A design review of a minibinder for a CheX-like phosphatase domain

The target is the chemotaxis phosphatase CheX-like domain-containing protein from an unclassified Deltaproteobacterium.

Target sequence: MKTKIEKALEEATISTFEDICFMYPVPELKDIQKNLKLEAAAEVKYRGEFTGKLLIETRGGLFSAIAANILSNDSPGSRQKKDALGEIANIICGNIVPYLGLGGRGYKIESPKSLNKDELLKQKSQAKPLAKVTLNFNQGRVDVKFFVDDNSAAKEKKG

Starting binder, a 90-residue minibinder: MRRFSDEELLRIKEEVLRQLRLRVRIYEQQIRRVGENVAYVLLKVHSEDGFVLIKVVVYNDGTVIFAARTRDGREFRRTFRLRGDELEEV

Structure prediction before any mutation:
Amino acid sequence: MKTKIEKALEEATISTFEDICFMYPVPELKDIQKNLKLEAAAEVKYRGEFTGKLLIETRGGLFSAIAANILSNDSPGSRQKKDALGEIANIICGNIVPYLGLGGRGYKIESPKSLNKDELLKQKSQAKPLAKVTLNFNQGRVDVKFFVDDNSAAKEKKG
Amino acid sequence: MRRFSDEELLRIKEEVLRQLRLRVRIYEQQIRRVGENVAYVLLKVHSEDGFVLIKVVVYNDGTVIFAARTRDGREFRRTFRLRGDELEEV
């Protein structure tokens, strides 16, 4: 059963790719396509009543496709690809934090950060995400995970 | 490197729509920036041509790209160059 925030994450992710990238999800692909290699990742931290982050991972050719479609440029540079992935992560995060309470009032979303493979592996050893979404496209796969820090919840209780 | 203000981006968007002779009713408009060198104006629209989404991408070097999608999924792109205050399709 999907939680309210997990459904919201799915809807925000789909609409962001459709509206900004003109990219539309396809049905789950065969197992071969599930083994697509990690191409790039980004994180966006947020703070407010709760703290946490959104993690986005792209596989196959999706990293290049996102930038090409956002920027309408068939040959985006490396910095442009990173900036475009960060923008997608930022938009999705901004659409999700309102579900943590107060309609998103009082939350700040920090600038996106590109992650290398070592940084991403460190993220995999951390706590379970509050919500996650996997979408498949003709160009590749995206995984989006939304986290709430356990320490922020403990701080709220002591408040 | 030239950065366009929100007002300049909206003026460029209006000129693109005018040059393409598009009659659209805009019900949502957003300005977004991607890094330091590119911005876009995203429009959700109603139009007789069937467009539902329009994006006007503006690069700091003066390249401007119209990208649009129809309700049935067709996509269109047109490229412009900003030369001084004039926008010319290329």
């Amino acid at each position: 059963m999907k939680t309210k925030i997990e459904k919201a994450l799915e809807e925000a992710t789909i609409s962001t790719f459709e509206d900004i990238c003109f990219m539309y999800p396809v049905p789950e692909l065969k197992d071969i396509q599930k083994n697509l290699k990690l191409e790039a990742a980004a994180e966006v931290k947020y703070r407010g009543e709760f703290t946490g982050k959104l993690l986005i991972e792209t596989r196959g050719g999706l990293f290049s496709a996102i930038a090409a479609n956002i920027l309408s440029n068939d040959s985006p540079g490396s910095r442009q690809k990173k900036d475009a992935l960060g923008e997608i992560a930022n938009i999705i995060c901004g659409n999700i934090v309102p579900y943590l309470g107060l309609g998103g009032r009082g939350y700040k979303i920090e600038s996106p950060k590109s992650l290398n493979k070592d940084e991403l592996l460190k993220q995999k050893s951390q706590a379970k995400p509050l919500a996650k979404v996997t979408l498949n496209f003709n160009q590749g796969r995206v995984d989006v995970k939304f986290f709430v820090d356990d320490n922020s919840a403990a701080k709220e209780k002591k408040g | 490197m030239r950065r366009f203000s929100d007002e300049e981006l909206l003026r460029i968007k209006e000129e693109v729509l005018r040059q393409l002779r598009l009659r659209v009713r805009i019900y949502e408009q957003q300005i977004r920036r991607v890094g330091e060198n590119v911005a876009y104006v995203l429009l959700k629209v109603h139009s007789e041509d069937g467009f539902v989404l329009i994006k006007v991408v503006v690069y700091n070097d003066g390249t401007v790209i119209f990208a649009a999608r129809t309700r049935d999924g067709r996509e269109f792109r047109r490229t412009f160059r900003l030369r001084g205050d004039e926008l010319e399709e290329v």

Every structure and every outcome below was computed, not measured: none of these binders has been made or tested, and all effects on binding are predictions.

The first mutant combined Val57→Gln and Glu75→Asn, and its predicted affinity decreased sharply. Val57 sits on the binder's third strand, where it packed against target Leu71, a helix residue. Glu75, on the fifth strand, lay against target Phe22 in a loop. The model of the mutant did not settle on a reliable pose, so its new contacts cannot be read. A likely reason is that Gln57 set a polar amide against the greasy Leu71, although the Asn75 mutation was present too and the two were not separated. The starting design remained the current lead.

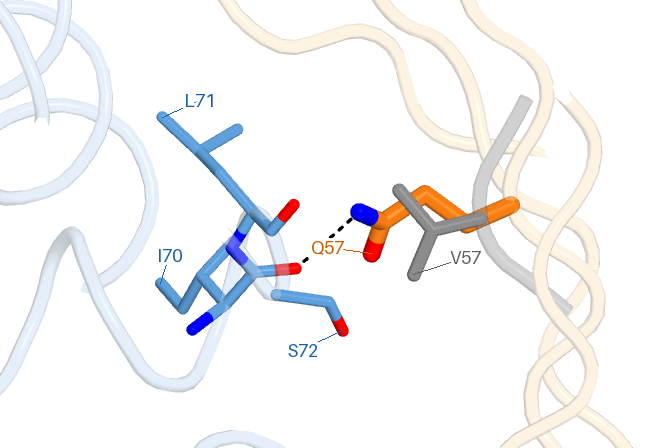
Val57→Gln near target residues Ile70, Leu71 and Ser72, with the old side chain in gray, the new one in orange and the target's residues in blue. In every panel, a dashed line is a polar contact in that particular model; the discussion ignores those that don't recur across predictions.

The next mutant carried Lys55→Gln and Arg69→Glu. It was strongly disfavored by the calculation, and the lead did not change. In the lead, the side chain of Lys55, on strand three, hydrogen-bonded to the backbone of target Ile20, Asn69 and Ile70, tying together two of the target's helices. Arg69, on strand four, packed on target Phe22 and Tyr24 and hydrogen-bonded to Tyr24. With the mutations in place, no trustworthy binding pose emerged. Gln is shorter than Lys and uncharged, so it probably could not replace all that Lys55 did. The charge reversal at 69 may have hurt as well, and this mutant cannot divide the blame.

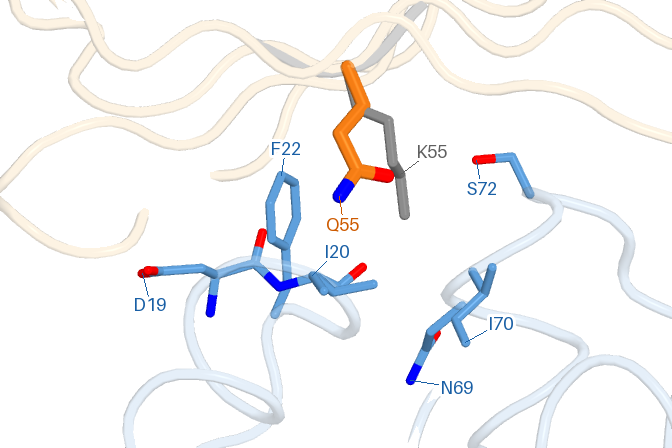
Lys55→Gln laid onto the earlier design's pose, with target residues Asp19, Ile20, Phe22, Asn69, Ile70 and Ser72.

Val38→Ala and Lys55→Arg were then made together, and the pair ranked worse than the current lead, which was kept. Val38, on strand two, had packed on target Leu71; Ala38 only grazed it. Arg55, by contrast, kept the hydrogen bonds to the backbone of Ile20, Asn69 and Ile70 and also packed on target Phe22. Elsewhere, binder Arg32 lost its salt bridge with target Glu87. The smaller Ala side chain probably left Leu71 poorly covered, whereas nothing in the contacts at position 55 looked harmful.

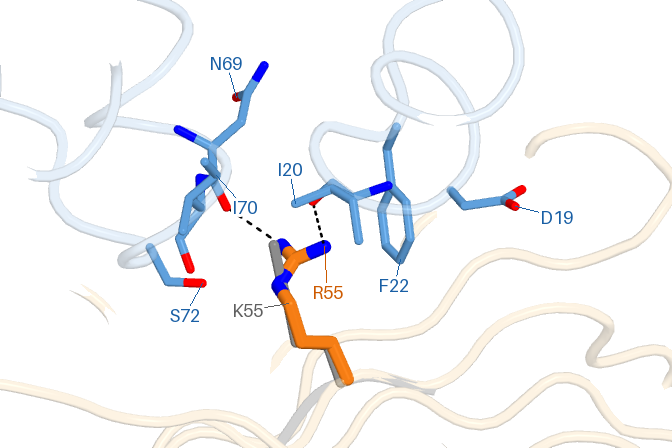
Lys55→Arg near target residues Asp19, Ile20, Phe22, Asn69, Ile70 and Ser72.

In another mutant, Leu53→Tyr was paired with Ala67→Leu. This was a poorer predicted binder, so the lead stood. Leu53, on strand three, had packed on target Asp19 and Phe22, while Ala67, on strand four, had only slight contact with target Phe22 and Ser72. The predicted pose of the mutant was too uncertain to show what replaced those contacts. Both new side chains are larger than the old ones, and crowding around Phe22 is a plausible cause, but the two changes were never tested apart.

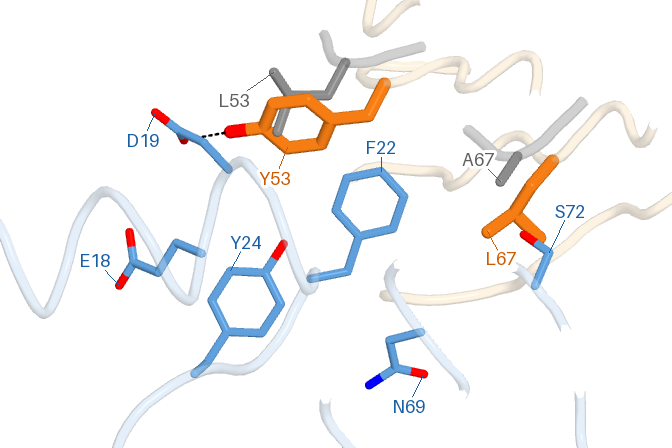
Leu53→Tyr and Ala67→Leu near target residues Glu18, Asp19, Phe22, Tyr24, Asn69 and Ser72.

Arg32→Lys came together with Glu75→Val, and predicted affinity decreased; the lead was unchanged. Arg32, on the binder's first strand, had formed a salt bridge with target Glu87 and packed on target Ile91, both on one helix. Glu75 had rested against Phe22. Lys keeps the positive charge of Arg, and Val is at least as compatible with Phe22 as Glu is, so simple chemistry does not account for the drop. Since the model gave no dependable pose, the cause stays open.

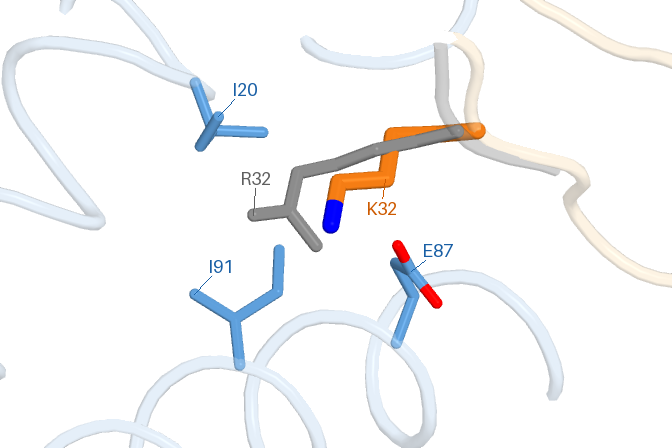
Arg32→Lys near target residues Ile20, Glu87 and Ile91.

A triple mutant brought in Val34→Phe, Ile65→Met and Glu75→Asp. The calculation disfavored it, and the current lead was retained. Val34, on strand one, had packed among target residues Leu71, Asp83, Ala84 and Glu87. Ile65, on strand four, had packed on target Ser72, and Glu75 on Phe22. Once again the mutant's pose could not be trusted. Phe is much bulkier than Val and may not have fitted among the four residues around position 34, but with three mutations made at once this remains a guess.

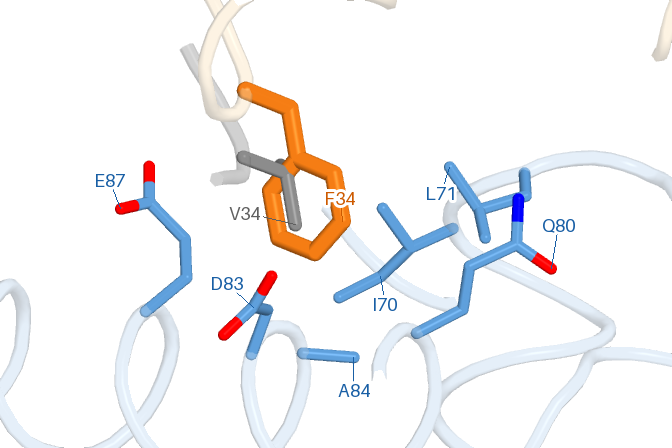
Val34→Phe near target residues Ile70, Leu71, Gln80, Asp83, Ala84 and Glu87.

Ala67→Thr and Glu75→Phe formed the next mutant. It ranked worse, leaving the lead as it was. Here the model did give readable contacts, and they hardly differed from before: Thr67 still had only marginal contact with target Phe22 and Ser72, and Phe75 still packed on Phe22. An aromatic side chain facing Phe22 might look attractive on paper, yet the calculation gave it no credit in this pairing. The contacts do not explain the result.

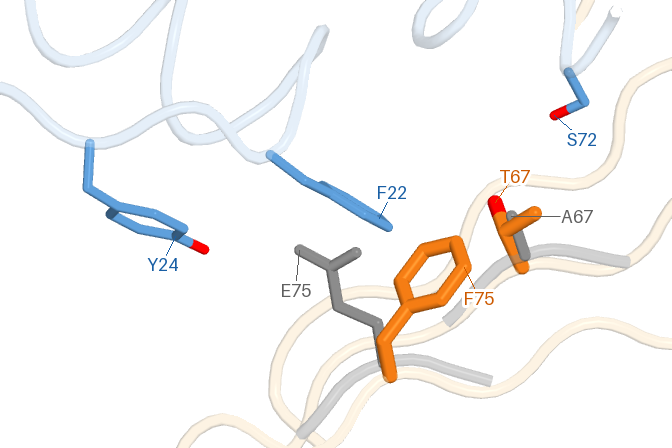
Ala67→Thr and Glu75→Phe near target residues Phe22, Tyr24 and Ser72.

Tyr40→Phe was made along with Lys55→Arg. This mutant was a better predicted binder and became the current lead. Position 40 lies on strand two, and Phe40 packed on target Ile20 and Ile70 just as Tyr40 had. Arg55 again held the backbone of Ile20, Asn69 and Ile70 while adding packing on Phe22. Nearby, binder Leu42 now packed on target Asp19 and Ile20, and binder Lys44 packed on Asp19. Dropping a polar hydroxyl beside two isoleucines probably suited the site, but the share owed to each mutation is unknown. Because Arg55 had also been present in the poorer mutant with Ala38, that earlier loss looks more likely to have come from position 38.

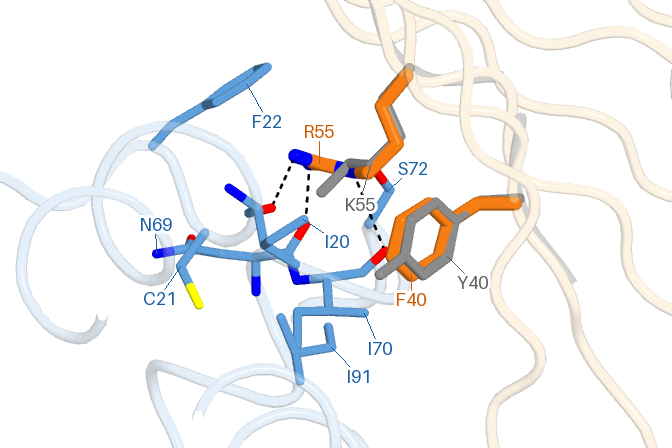
Tyr40→Phe and Lys55→Arg near target residues Ile20, Cys21, Phe22, Asn69, Ile70, Ser72 and Ile91.

Arg32→His, Val52→Ile and Glu75→Gln were introduced together, and predicted affinity increased, making this mutant the new lead. In the previous lead, Arg32 packed on target Ile91 but no longer showed its salt bridge with Glu87. His32 hydrogen-bonded to Glu87 and packed on both Glu87 and Ile91. Gln75 packed on Phe22, which Glu75 had only skimmed. Position 52, on strand three, had no steady contact with the target before or after. Binder Tyr59 gave up its packing on Leu71, a small cost against these gains. Renewed contact with Glu87 is a reasonable explanation, though the three mutations were not tested singly.

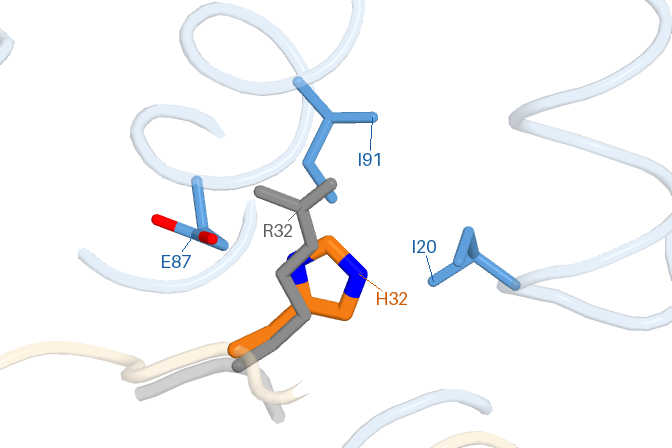
Arg32→His near target residues Ile20, Glu87 and Ile91.

Gly35→Asp and Val38→Trp followed as a pair. The calculation placed this mutant far below the current lead, which stayed in place. Gly35, in a loop of the binder, had brushed target Asp83, and Val38 had packed on Leu71. The mutant's predicted pose was unreliable. Trp is far larger than Val and may have been too big for the space by Leu71; equally, Asp35 put a negative charge near the negative Asp83. Either could have done the damage.

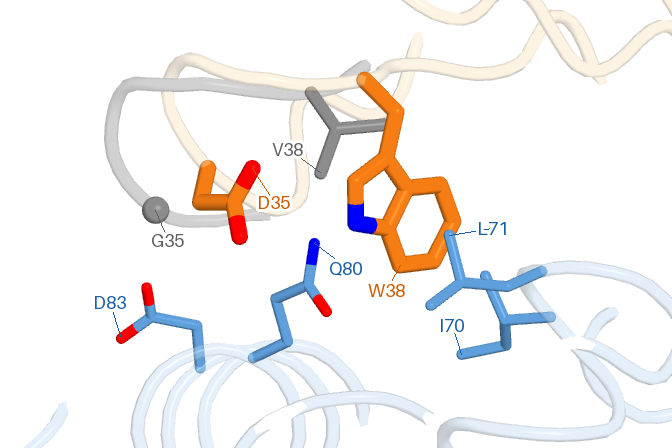
Val38→Trp and Gly35→Asp near target residues Ile70, Leu71, Gln80 and Asp83.

Leu42→Phe was combined with Ile65→Val. The mutant ranked better and replaced the lead. Phe42, on strand two, packed on target Asp19 and Ile20, the same pair Leu42 had touched, and Val65 packed on Ser72 as Ile65 had. Lys44 lost its packing on Asp19. The named contacts therefore barely changed; one possible reason for the gain is the larger nonpolar surface that Phe offers Ile20, but Val65 may have contributed.

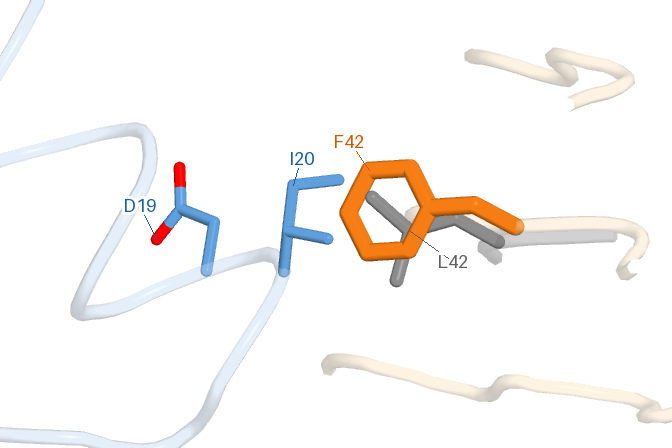
Leu42→Phe near target residues Asp19 and Ile20.

With Phe40→Leu and Arg77→Met, predicted affinity decreased and the lead was kept. Leu40 still packed on target Ile70 but no longer on Ile20. Arg77, on strand five, had packed on target Ser72 and formed a salt bridge with target Asp74; Met77 had little more than a passing contact with Ser72. Met has no charge to pair with Asp74, which probably mattered, although the lost contact at position 40 may have counted too.

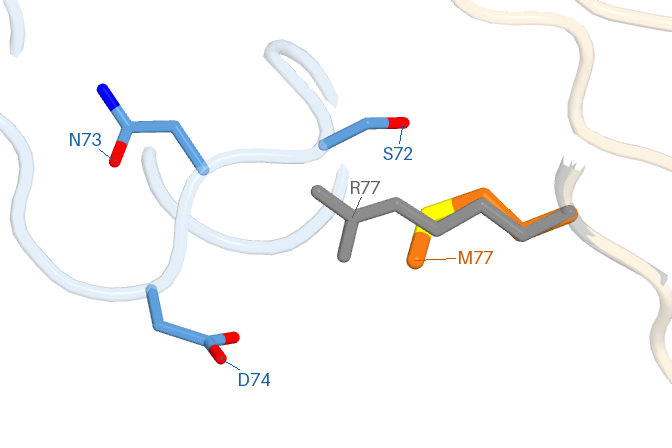
Arg77→Met near target residues Ser72, Asn73 and Asp74.

His32→Arg and Arg33→Pro left the predicted affinity about the same, and the lead was not replaced. Arg32 formed a salt bridge with Glu87 and packed on Glu87 and Ile91, covering the same ground as His32 with its hydrogen bond. Residue 33, also on strand one, had only faint contact with Glu87 as either Arg or Pro. The even result fits the idea that His and Arg can both serve Glu87.

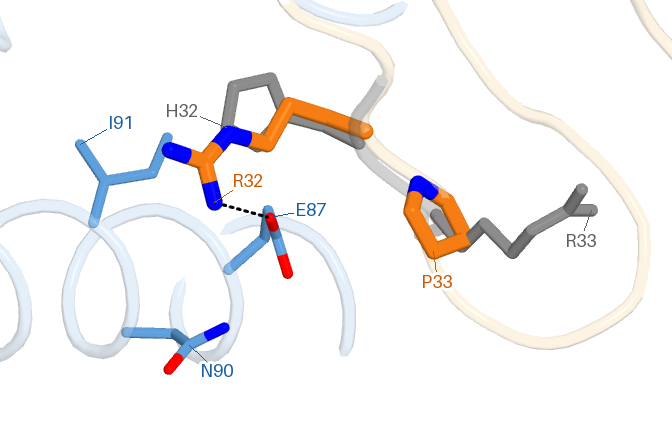
His32→Arg and Arg33→Pro near target residues Glu87, Asn90 and Ile91.

Arg33→Tyr and Arg69→Ile also ranked level with the current lead, which stayed. Tyr33 touched Glu87 as lightly as Arg33 had. Ile69 kept the packing on Phe22 and Tyr24 but lost the hydrogen bond to Tyr24. Packing on these two aromatic residues may be most of what position 69 supplies, unless Tyr33 hid a small loss.

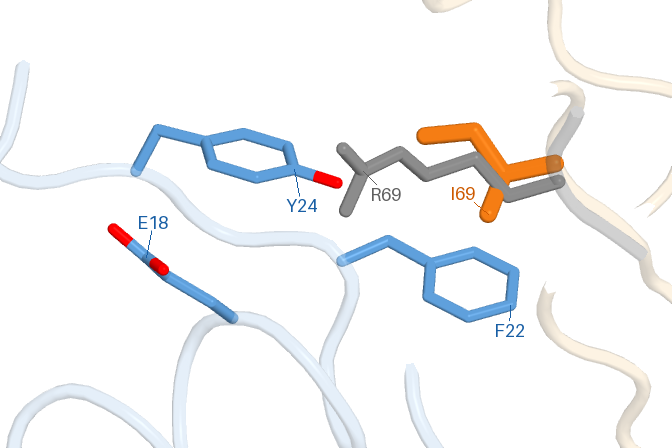
Arg69→Ile near target residues Glu18, Phe22 and Tyr24.

His32→Met and Ala68→Val made a far poorer predicted binder, and the lead was unchanged. His32 had served Glu87 and Ile91, while Ala68, on strand four, had only light contact with Phe22. No dependable pose was found for the mutant. Met cannot offer Glu87 a charge or a comparable hydrogen bond, which is a likely cause, but the added bulk of Val68 cannot be excluded.

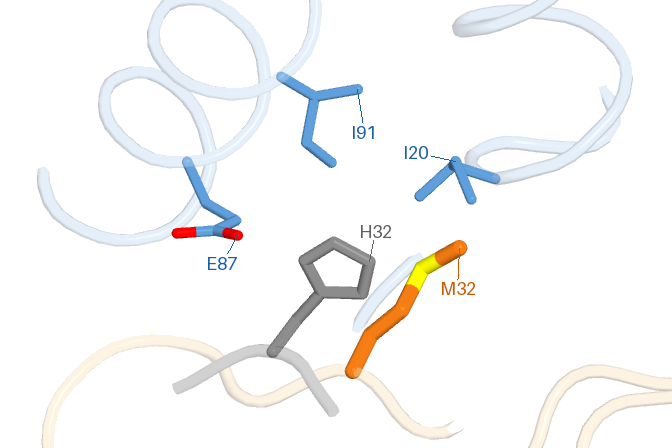
His32→Met near target residues Ile20, Glu87 and Ile91.

The best design overall was therefore the mutant that introduced Phe42 and Val65, built on the earlier changes to His32, Phe40, Ile52, Arg55 and Gln75. It ranked far better than the starting design, and its predicted interface is confident.

Final binder sequence: MRRFSDEELLRIKEEVLRQLRLRVRIYEQQIHRVGENVAFVFLKVHSEDGFILIRVVVYNDGTVVFAARTRDGRQFRRTFRLRGDELEEV

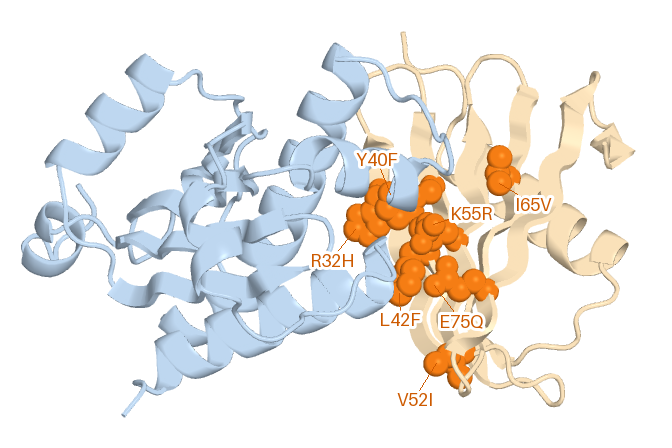
The whole final complex, with the target in pale blue, the binder in pale orange and the side chains that differ from the start as orange spheres.

What the predictions favor is a nonpolar center with charged and polar contacts around it. Around target Leu71, binder positions 34, 38 and 57 are best kept as Val: Ala or Trp at 38, Phe at 34 and Gln at 57 all came with losses, though always alongside other mutations. Near Ile20 and Ile70, Phe suits positions 40 and 42. Position 55 wants a long, positively charged side chain that can hold the backbone of the two helices; Arg and Lys both did so, while Gln appeared in a much poorer mutant.

At position 32, His or Arg can engage Glu87, and Met is best avoided; Lys also appeared in a poorer mutant, so positive charge alone may not be enough. Arg77 is worth keeping for Asp74, as is Lys44, never varied here, for its salt bridge with Asp19. Beside Phe22, Leu53 and Gln75 belong to the best design, and Asn, Asp, Val and Phe at 75 all sat in poorer mutants. Position 69 seems to need packing on Phe22 and Tyr24 more than charge, but Glu there is a risk. Val at 65 is enough for Ser72, and position 33 tolerates change. Avoid extra bulk at 67 and 68 and a negative charge at 35, remembering that none of these was tested alone.